The target is a YCII-related domain-containing protein from Pseudomonadota.

Target sequence: MPVWADYKKQAEERGSLACEMFAVISTPVEPPEKLREVLPDHLKYQSELEKEGKLVMAGPLSDLSGTQMEGVGLIIYRASTLEQATQMANMDPMHSSGTRSYTIQRWLVNEGSFQIDIKFAAQRVSI

Starting nanobody, numbered sequentially rather than by an antibody scheme: DVQLQASGGGSVQAGGSLRLSCVASQNVSSFPALGWYRQVPGSQRERVALILNGRPLYAGSVEGRFTISRDNAKNSIYLQMNNLKPEDSAVYYCRATNINQYWGQGTQVTVSS

Computed backbone of the complex, before any changes:
């Protein structure tokens, strides 16, 4: 199994983006009514991280069938180190209150694209 | 570096009361999440009561019987436990969270029938 740093260096040398982000899988450990009690604090925290450029994206995952909501969320952070990203996850009210548990991993983004539509006269940005 | 010292545990008969205290080495107002967990041997720690951004949250099993409070002047949080039941017997831990998580030493609560 290669060391992470060596793999990242190889990806950079191959011309991949090799941009490190941090993937959080957040899972409820309390019933839905307890989750709802913390949700406003969580959304405020996410908004603050978004304003600071630290929250790349976040949202719920479906179950494996794709037809049900099971409460699991995916959160992607922009951070300098795994330690910083872990501190960000700890400060999420869902995690700090013990309402959800999480795992966190480094995610090496090598390829991908965004499409952004900007309409000048209408002054609209869409994705 | 944050230190938390929990105290106030002991033995009490069912229906009795105990008050747990936790003294922090920093202002308790600086922690978004402050509270109490408990653990019986062989189980994971479970949340009992928490102050989250000034709002108390309780486990269903203790709601109406336990009250969490904060005294900023004494740098302390408290857990008033009334109408205690044998199933409340556990080691109780205080926890404070900011960018890090901090745990106090446990204090044993034993409720006899």
């Amino acid at each position: 199994m290669p060391v992470w740093a060596d793999y990242k260096k190889q990806a950079e040398e191959r011309g991949s983006l090799a941009c490190e982000m941090f993937a959080v899988i957040s899972t409820p450990v309390e019933p839905p009514e307890k989750l709802r009690e913390v949700l406003p604090d969580h959304l405020k925290y996410q908004s603050e991280l978004e304003k600071e450029g630290k929250l790349v994206m976040a949202g719920p995952l479906s179950d494996l069938s794709g037809t049900q909501m099971e409460g699991v969320g995916l959160i992607i952070y922009r951070a300098s180190t795994l330690e910083q990203a872990t501190q960000m996850a700890n400060m999420d009210p869902m995690h700090s209150s013990g309402t959800r548990s999480y795992t966190i991993q480094r995610w090496l983004v090598n390829e991908g694209s965004f499409q952004i539509d900007i309409k000048f006269a209408a002054q609209r940005v869409s994705i | 570096d944050v230190q938390l010292q929990a105290s106030g545990g002991g033995s009490v008969q069912a229906g009795g009361s105990l008050r747990l205290s936790c003294v922090a080495s920093q202002n308790v107002s600086s922690f978004p999440a402050l509270g109490w967990y408990r653990q019986v041997p062989g189980s994971q720690r479970e949340r009992v009561a928490l102050i989250l951004n000034g709002r108390p949250l309780y486990a269903g099993s203790v709601e109406g019987r336990f009250t969490i409070s904060r005294d900023n002047a004494k740098n302390s949080i408290y857990l008033q436990m009334n109408n205690l039941k044998p199933e409340d017997s556990a080691v109780y831990y205080c926890r404070a969270t900011n960018i890090n998580q901090y745990w106090g030493q446990g204090t044993q609560v034993t409720v006899s029938s």

All structures and binding effects described here are computed, and none has been measured.

Problem. Asn98, in the binder's CDR3, only grazes the target's Asn90 and Met91. What does the swap N98V do?

Solution. It is expected to reduce affinity, so the starting design remains the incumbent, the best so far. The variant cannot be placed reliably on the target. Such faint contacts hardly explain the loss, though asparagine may support a loop shape that branched valine disfavors.

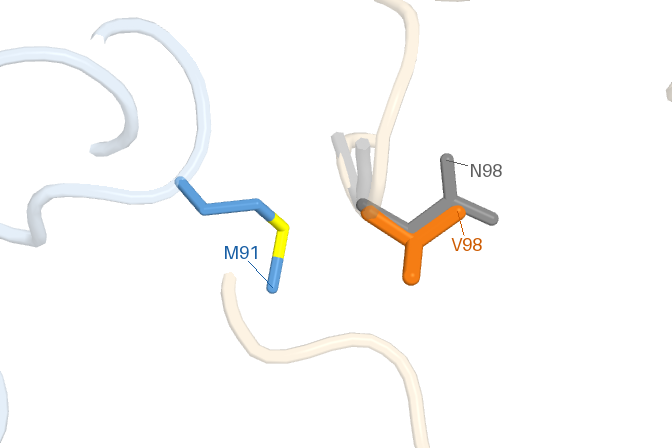
N98V overlaid on the earlier pose, with the old side chain in gray, the new one in orange and the target's Met91 in blue. The close-ups each come from a single predicted structure, whose polar contacts are dashed; the description keeps to bonds found in a majority of the models.

Problem. N98T puts a small polar side chain at the same spot, beside the target's Asn90 and Met91. How does it compare with the incumbent?

Solution. This variant also underperforms in silico, and its binding mode is uncertain. Threonine and valine both branch next to the backbone, which suggests that shape matters more here than polarity.

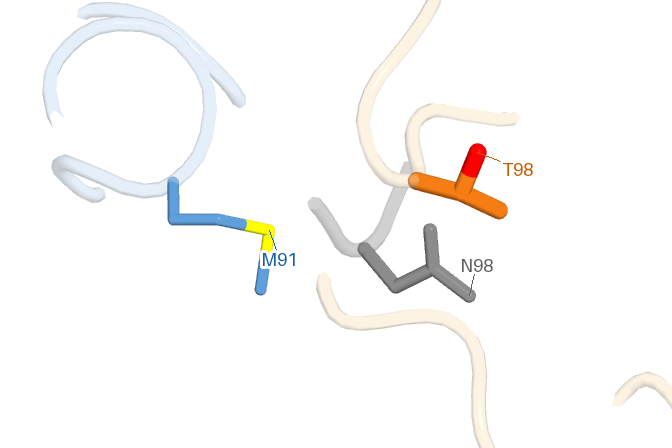
N98T beside the target's Met91.

Problem. Thr97 in CDR3 rests against the target's Ser96. What follows from T97N?

Solution. The predicted effect is negative, and no dependable contacts emerge. A longer, more polar amide may fit against Ser96 less well than a compact, branched side chain.

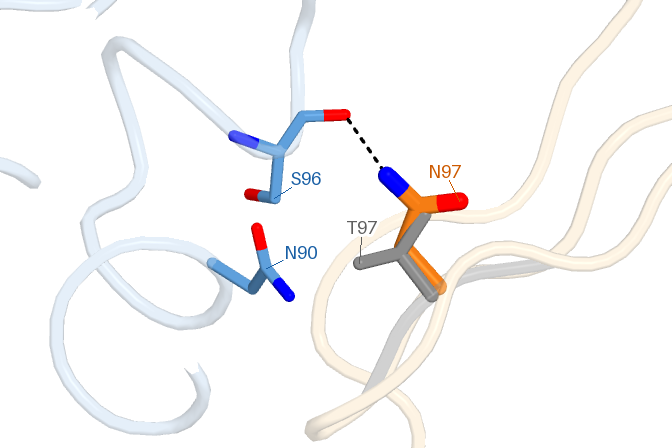
T97N with the target's Asn90 and Ser96.

Problem. In CDR2, Leu52 nestles among the target's Val38, Asp41, Pro93 and Ser97, Asn53 hydrogen-bonds to its Asp41, and Leu57 lies against its Glu37. How do L52F, N53Q and L57I fare together?

Solution. The combination is expected to reduce affinity, and it leaves the binder's placement unresolved. Each swap keeps the general chemistry but alters size or branching, so the fit here may be tight. None can be blamed individually.

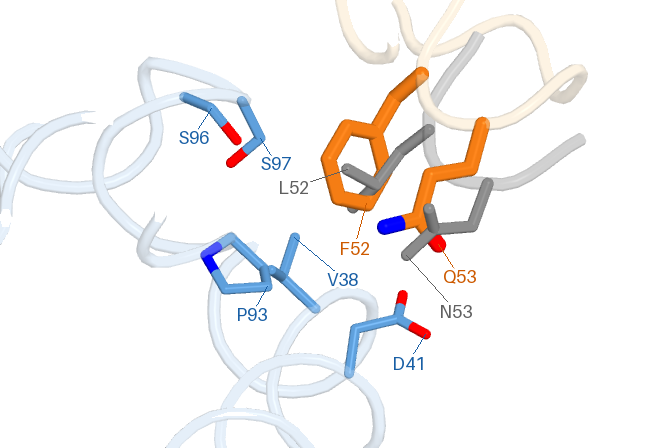
L52F and N53Q with the target's Val38, Asp41, Pro93, Ser96 and Ser97.

Problem. L52D changes only the leucine lying among the target's Val38, Asp41, Pro93 and Ser97. What does a carboxylate do there?

Solution. The variant underperforms in silico, with no trustworthy bound arrangement. Aspartate probably gives up nonpolar contact with Val38 and Pro93 while bringing a negative charge close to Asp41.

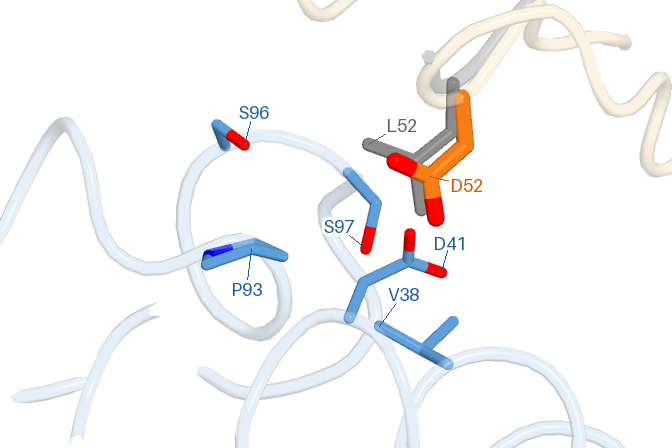
L52D overlaid on the earlier pose, among the target's Val38, Asp41, Pro93, Ser96 and Ser97.

Problem. Ile99 in CDR3 leans on the target's Gln87 and Met91. What happens when I99R brings in a long, positively charged side chain?

Solution. Predicted affinity is about unchanged, and the incumbent stays. Arg99 keeps those contacts and adds a hydrogen bond from its backbone to the target's Asn90. Its hydrocarbon stem may stand in for isoleucine.

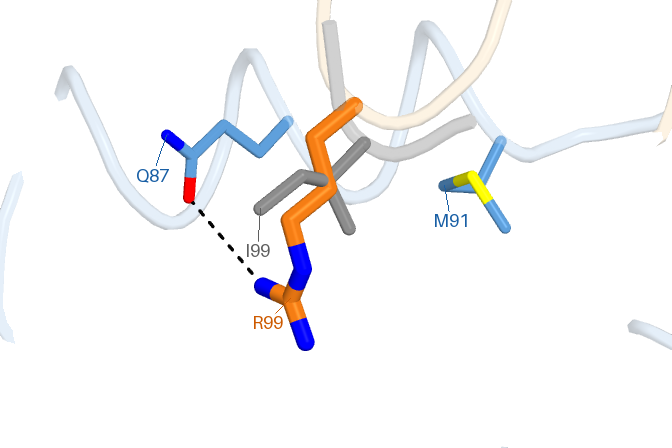
I99R against the target's Gln87 and Met91.

Problem. I99E places a negative charge where isoleucine meets the target's Gln87 and Met91. How does this variant fare?

Solution. It outperforms in silico and becomes the incumbent. Glu99 still lies against Gln87 and Met91, and its backbone hydrogen-bonds to the target's Asn90. Arginine makes the same contacts without a gain, so they do not explain glutamate's advantage.

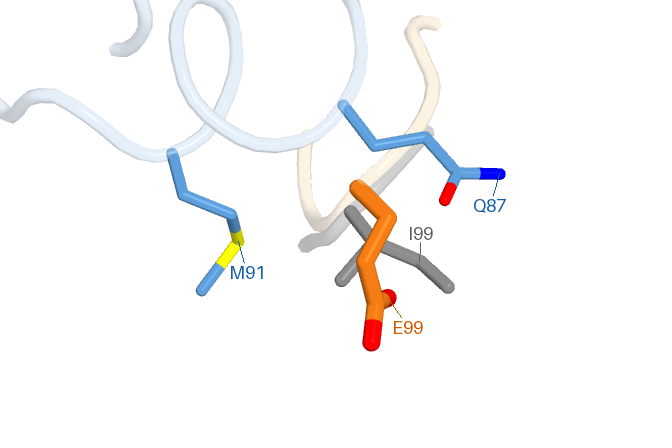
I99E against the target's Gln87 and Met91.

Problem. The binder's Leu57 touches the target's Glu37, its Tyr58 backbone bonds to the target's Lys34, and its Glu99 meets Gln87, Asn90 and Met91. What comes of combining L57G, Y58E and E99W?

Solution. The predicted effect is strongly negative, and the new contacts cannot be established. Glycine could loosen CDR2, glutamate could repel Glu37, and tryptophan could crowd its neighbors, but these possibilities cannot be separated.

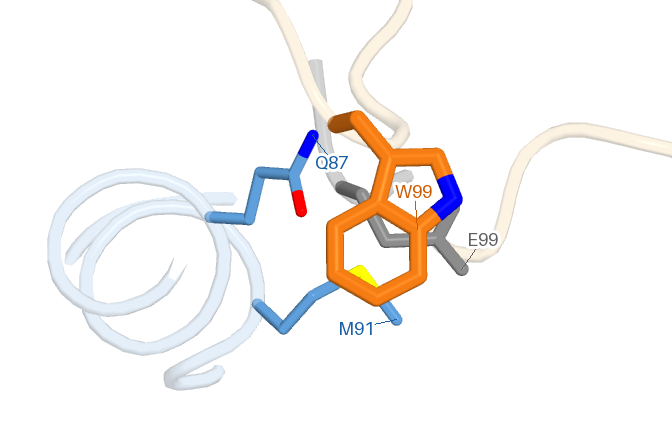
E99W with the target's Gln87 and Met91.

Problem. E99D keeps the charge but shortens the side chain that lies along the target's Gln87 and Met91. What difference does one methylene group make?

Solution. Removing it is expected to reduce affinity, and the binder has no well-defined position. Negative charge alone appears insufficient, and glutamate's extra reach may let it rest on the target while keeping its carboxylate in water.

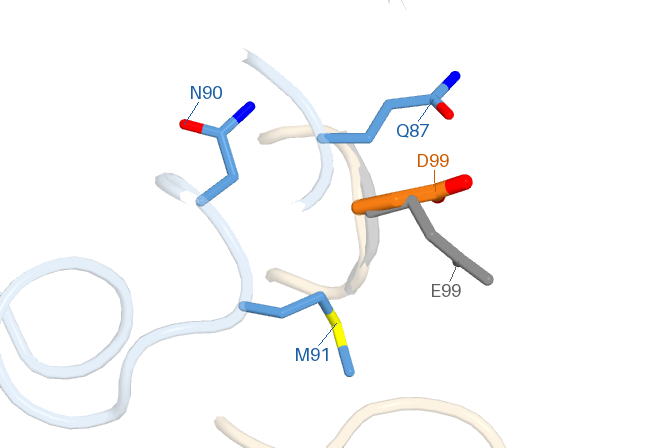
E99D near the target's Gln87, Asn90 and Met91.

Problem. Arg55 in CDR2 forms a salt bridge with the target's Asp41 and a hydrogen bond to the backbone of its Glu37. What is the effect of R55H?

Solution. The variant underperforms by a wide margin in silico and cannot be positioned with confidence. Histidine is shorter and mostly uncharged at neutral pH, so it probably cannot reproduce arginine's hold on this acidic stretch of helix.

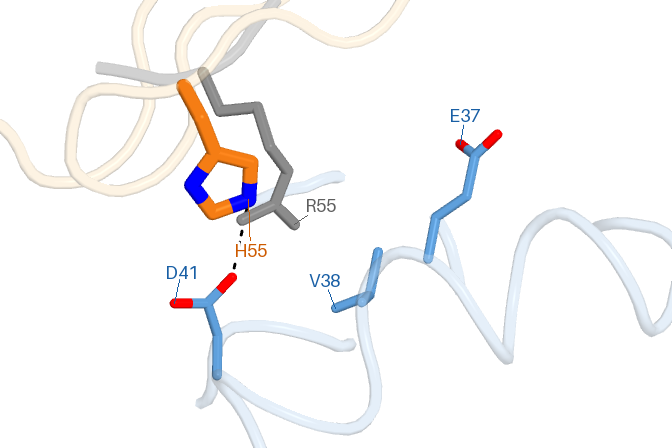
R55H with the target's Glu37, Val38 and Asp41.

Problem. Pro32 in CDR1 sits against the target's Met91. What happens when P32R trades its rigid ring for a long, flexible side chain?

Solution. The swap is expected to enhance affinity, and it joins Glu99 in the incumbent. Arg32 keeps the contact with Met91, hydrogen-bonds to that residue's backbone and reaches the target's Pro93 and Ser96. The binder's Thr97 also gains contact with the target's Asn90. This broader footprint plausibly accounts for the gain.

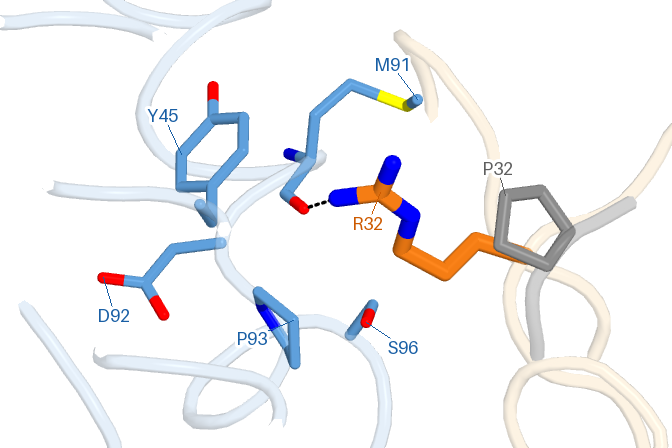
P32R with the target's Tyr45, Met91, Asp92, Pro93 and Ser96.

Problem. With Arg32 in place, the binder's Leu52 still contacts the target's Val38, Asp41, Pro93 and Ser97. How does L52D fare in this setting?

Solution. Here the predicted effect is strongly negative, with no reliable picture of the complex. The added CDR1 contacts apparently cannot offset an acid in a partly nonpolar site beside Asp41.

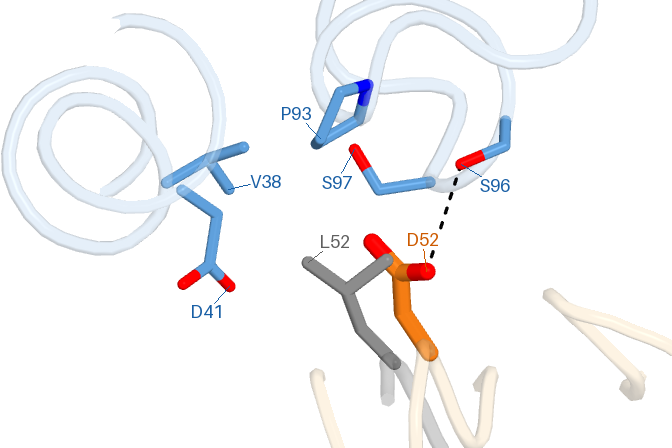
L52D among the target's Val38, Asp41, Pro93, Ser96 and Ser97.

Problem. L52N offers those same target residues an uncharged amide of roughly leucine's shape. What is the result?

Solution. It is expected to reduce affinity sharply, and the binding mode is again unclear. Charge repulsion is therefore unlikely to be the whole story at this position, where leucine's nonpolar surface seems to matter.

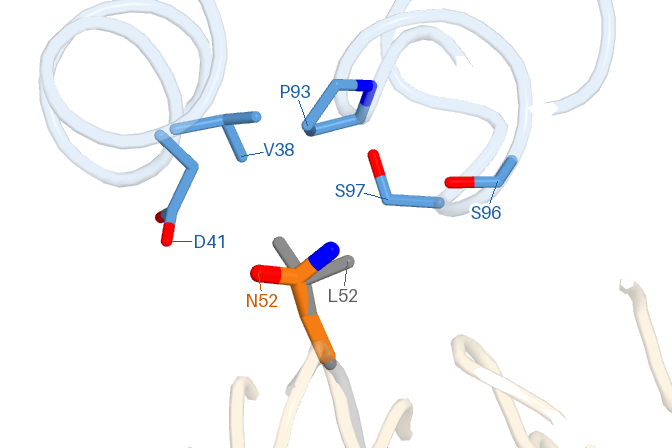
L52N overlaid on the earlier pose, with the target's Val38, Asp41, Pro93, Ser96 and Ser97.

Problem. The binder's Asn53 now only brushes the target's Asp41, its Tyr58 backbone bonds to Lys34, and its Asn100 lightly touches Asn90. What do N53Q, Y58R and N100S do together?

Solution. In silico, the variant underperforms badly, and no firm contacts can be assigned. The old contacts are faint or made through the backbone, so they offer little explanation and single out no swap.

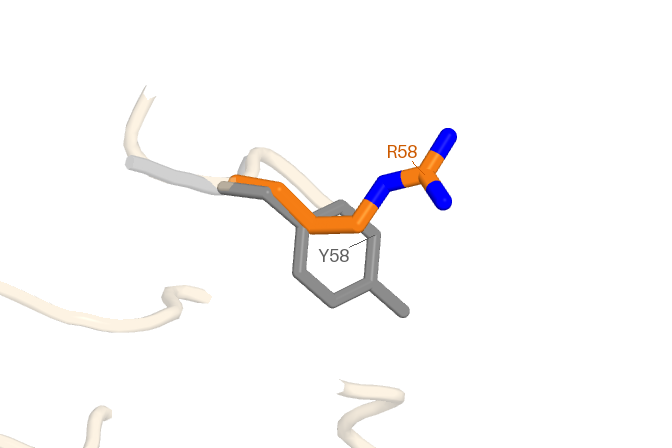
Y58R overlaid on the earlier pose, with no target residue near enough to be drawn.

Problem. The binder's Leu52 occupies the site around the target's Val38 and Pro93, Leu57 adjoins the target's Glu37, and Glu99 lies along its Gln87 and Met91. How does a variant with L52I, L57I and E99L compare?

Solution. A large reduction in affinity is expected, and the binder's orientation is uncertain. Altered branching may disturb the CDR2 fit, and losing Glu99 may undo its earlier benefit, but each swap's share is unknown.

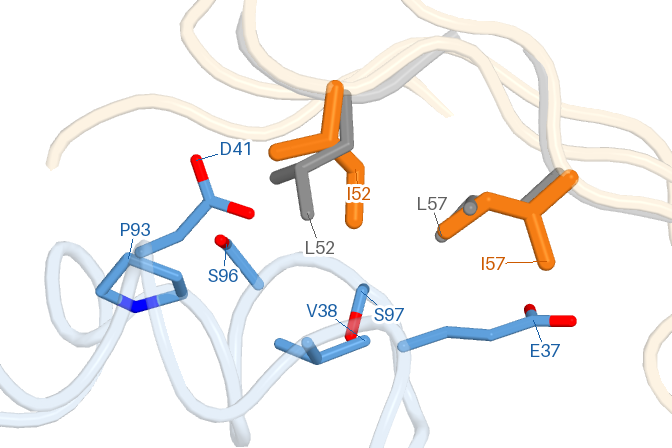
L52I and L57I overlaid on the earlier pose, with the target's Glu37, Val38, Asp41, Pro93, Ser96 and Ser97.

Problem. E99Y sets an aromatic ring where glutamate touches the target's Gln87 and Met91 and bonds through its backbone to Asn90. Which residue suits the spot?

Solution. Glutamate does, as the predicted effect of the swap is negative. Tyr99 retains all of those interactions, so the contacts again leave the preference unexplained.

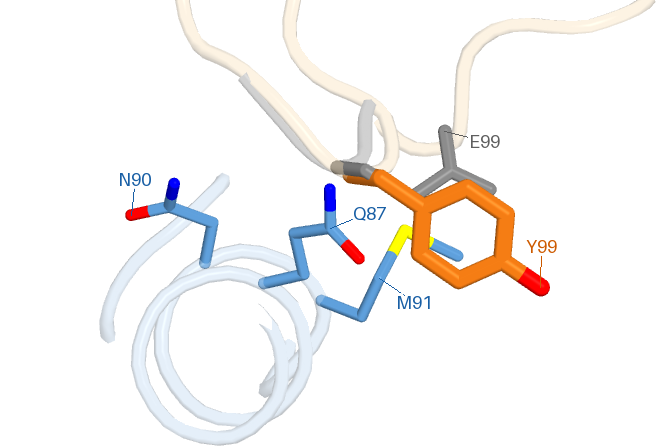
E99Y beside the target's Gln87, Asn90 and Met91.

Problem. Tyr58 in CDR2 hydrogen-bonds through its backbone to the target's Lys34. What does Y58K do on its own?

Solution. It underperforms in silico. The Lys58 backbone bonds to the target's Glu37 instead, while the binder's Ala59 touches Lys34 and makes its own backbone bond to Glu37. The binder's Arg55 loses its bond to the Glu37 backbone, and its Thr97 trades contact with the target's Asn90 for a bond to the Ser96 backbone. Tyrosine may help hold a more favorable alignment, even though its own bond uses no side-chain atoms.

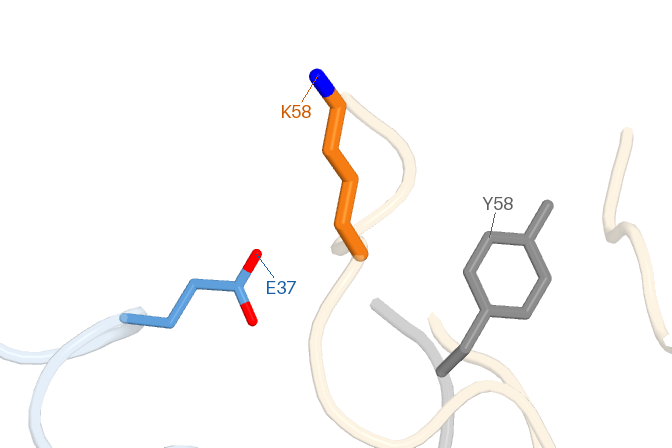
Y58K near the target's Glu37, with the old binder overlaid on the new pose.

Problem. In CDR3, Arg95 hydrogen-bonds to the backbone of the target's His95 and Ser96, Thr97 rests on its Asn90 and Ser96, and Asn100 skims its Asn90. What is the net effect of R95K, T97V and N100Y?

Solution. The predicted effect is positive, and all three swaps enter the incumbent. Lys95 has no persistent target contact, while Val97, shaped much like threonine, keeps the same neighbors. Tyr100 lies against the target's Gln87 and hydrogen-bonds to its Glu83 and Gln87. This new reach along the helix may outweigh the lost arginine bonds, although no swap is tested alone.

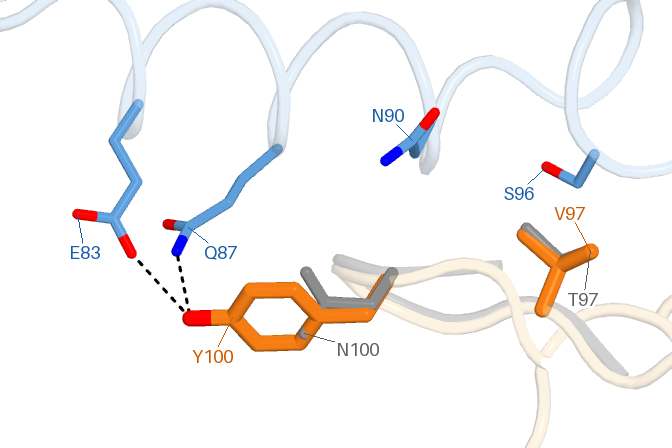
T97V and N100Y with the target's Glu83, Gln87, Asn90 and Ser96.

Problem. The binder's Leu57 now makes glancing contact with the target's Glu37, Val38 and Ser97, its Ala59 just reaches Lys34, and its Tyr100 bonds to Glu83 and Gln87. What follows from L57V, A59E and Y100N?

Solution. The variant underperforms heavily in silico, with no convincing placement, and the incumbent stands. Asparagine probably cannot span the distance that tyrosine covers, but the CDR2 swaps may contribute too.

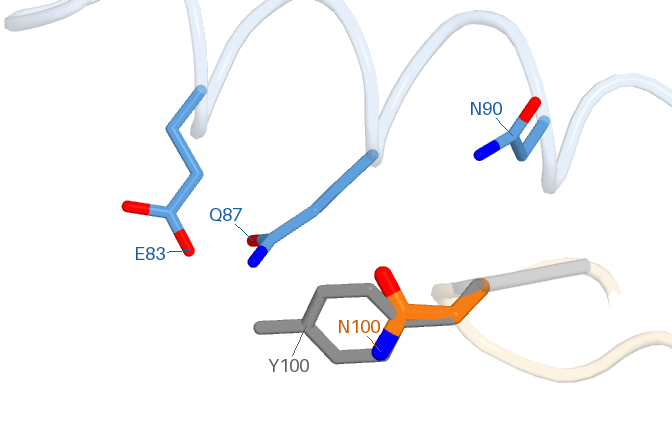
Y100N overlaid on the earlier pose, with the target's Glu83, Gln87 and Asn90.

The best design overall carries P32R, R95K, T97V, I99E and N100Y. It far outperforms the starting nanobody in silico, and its interface is predicted with moderate confidence.

Final sequence: DVQLQASGGGSVQAGGSLRLSCVASQNVSSFRALGWYRQVPGSQRERVALILNGRPLYAGSVEGRFTISRDNAKNSIYLQMNNLKPEDSAVYYCKAVNEYQYWGQGTQVTVSS

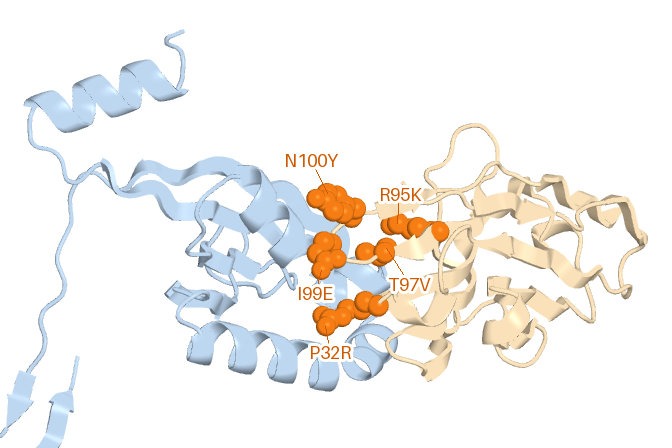
The whole final complex, with the target in pale blue, the binder in pale orange and the side chains that differ from the start as orange spheres.

On this largely helical site, the predictions favor a CDR2 with leucine at 52, against the target's Val38 and Pro93, arginine at 55, paired with its Asp41, and tyrosine at 58. In CDR1 they favor arginine at 32, long enough to reach the target's Pro93 and Ser96 while bonding to the Met91 backbone. In CDR3 they favor asparagine at 98 and glutamate at 99, along with Lys95, compact Val97 and Tyr100 as a set, the tyrosine reaching the target's Glu83 and Gln87.

Other binder residues support the modelled interface but are never varied. Ala33 and Leu50 touch the target's Ser96 and Ser97, respectively, Arg47 bonds to its Thr99 and Ser97 backbone, Gln101 bonds to its Asn90, and Glu63 pairs with its Lys34 despite lying near the like charge of Glu37.

The predictions argue against small polar or acidic residues at binder position 52, histidine at 55, lysine at 58, asparagine at 97, valine or threonine at 98, and aspartate or tyrosine in place of Glu99. Every combination of swaps that alters CDR2 is also expected to reduce affinity, even when the chemistry looks conservative.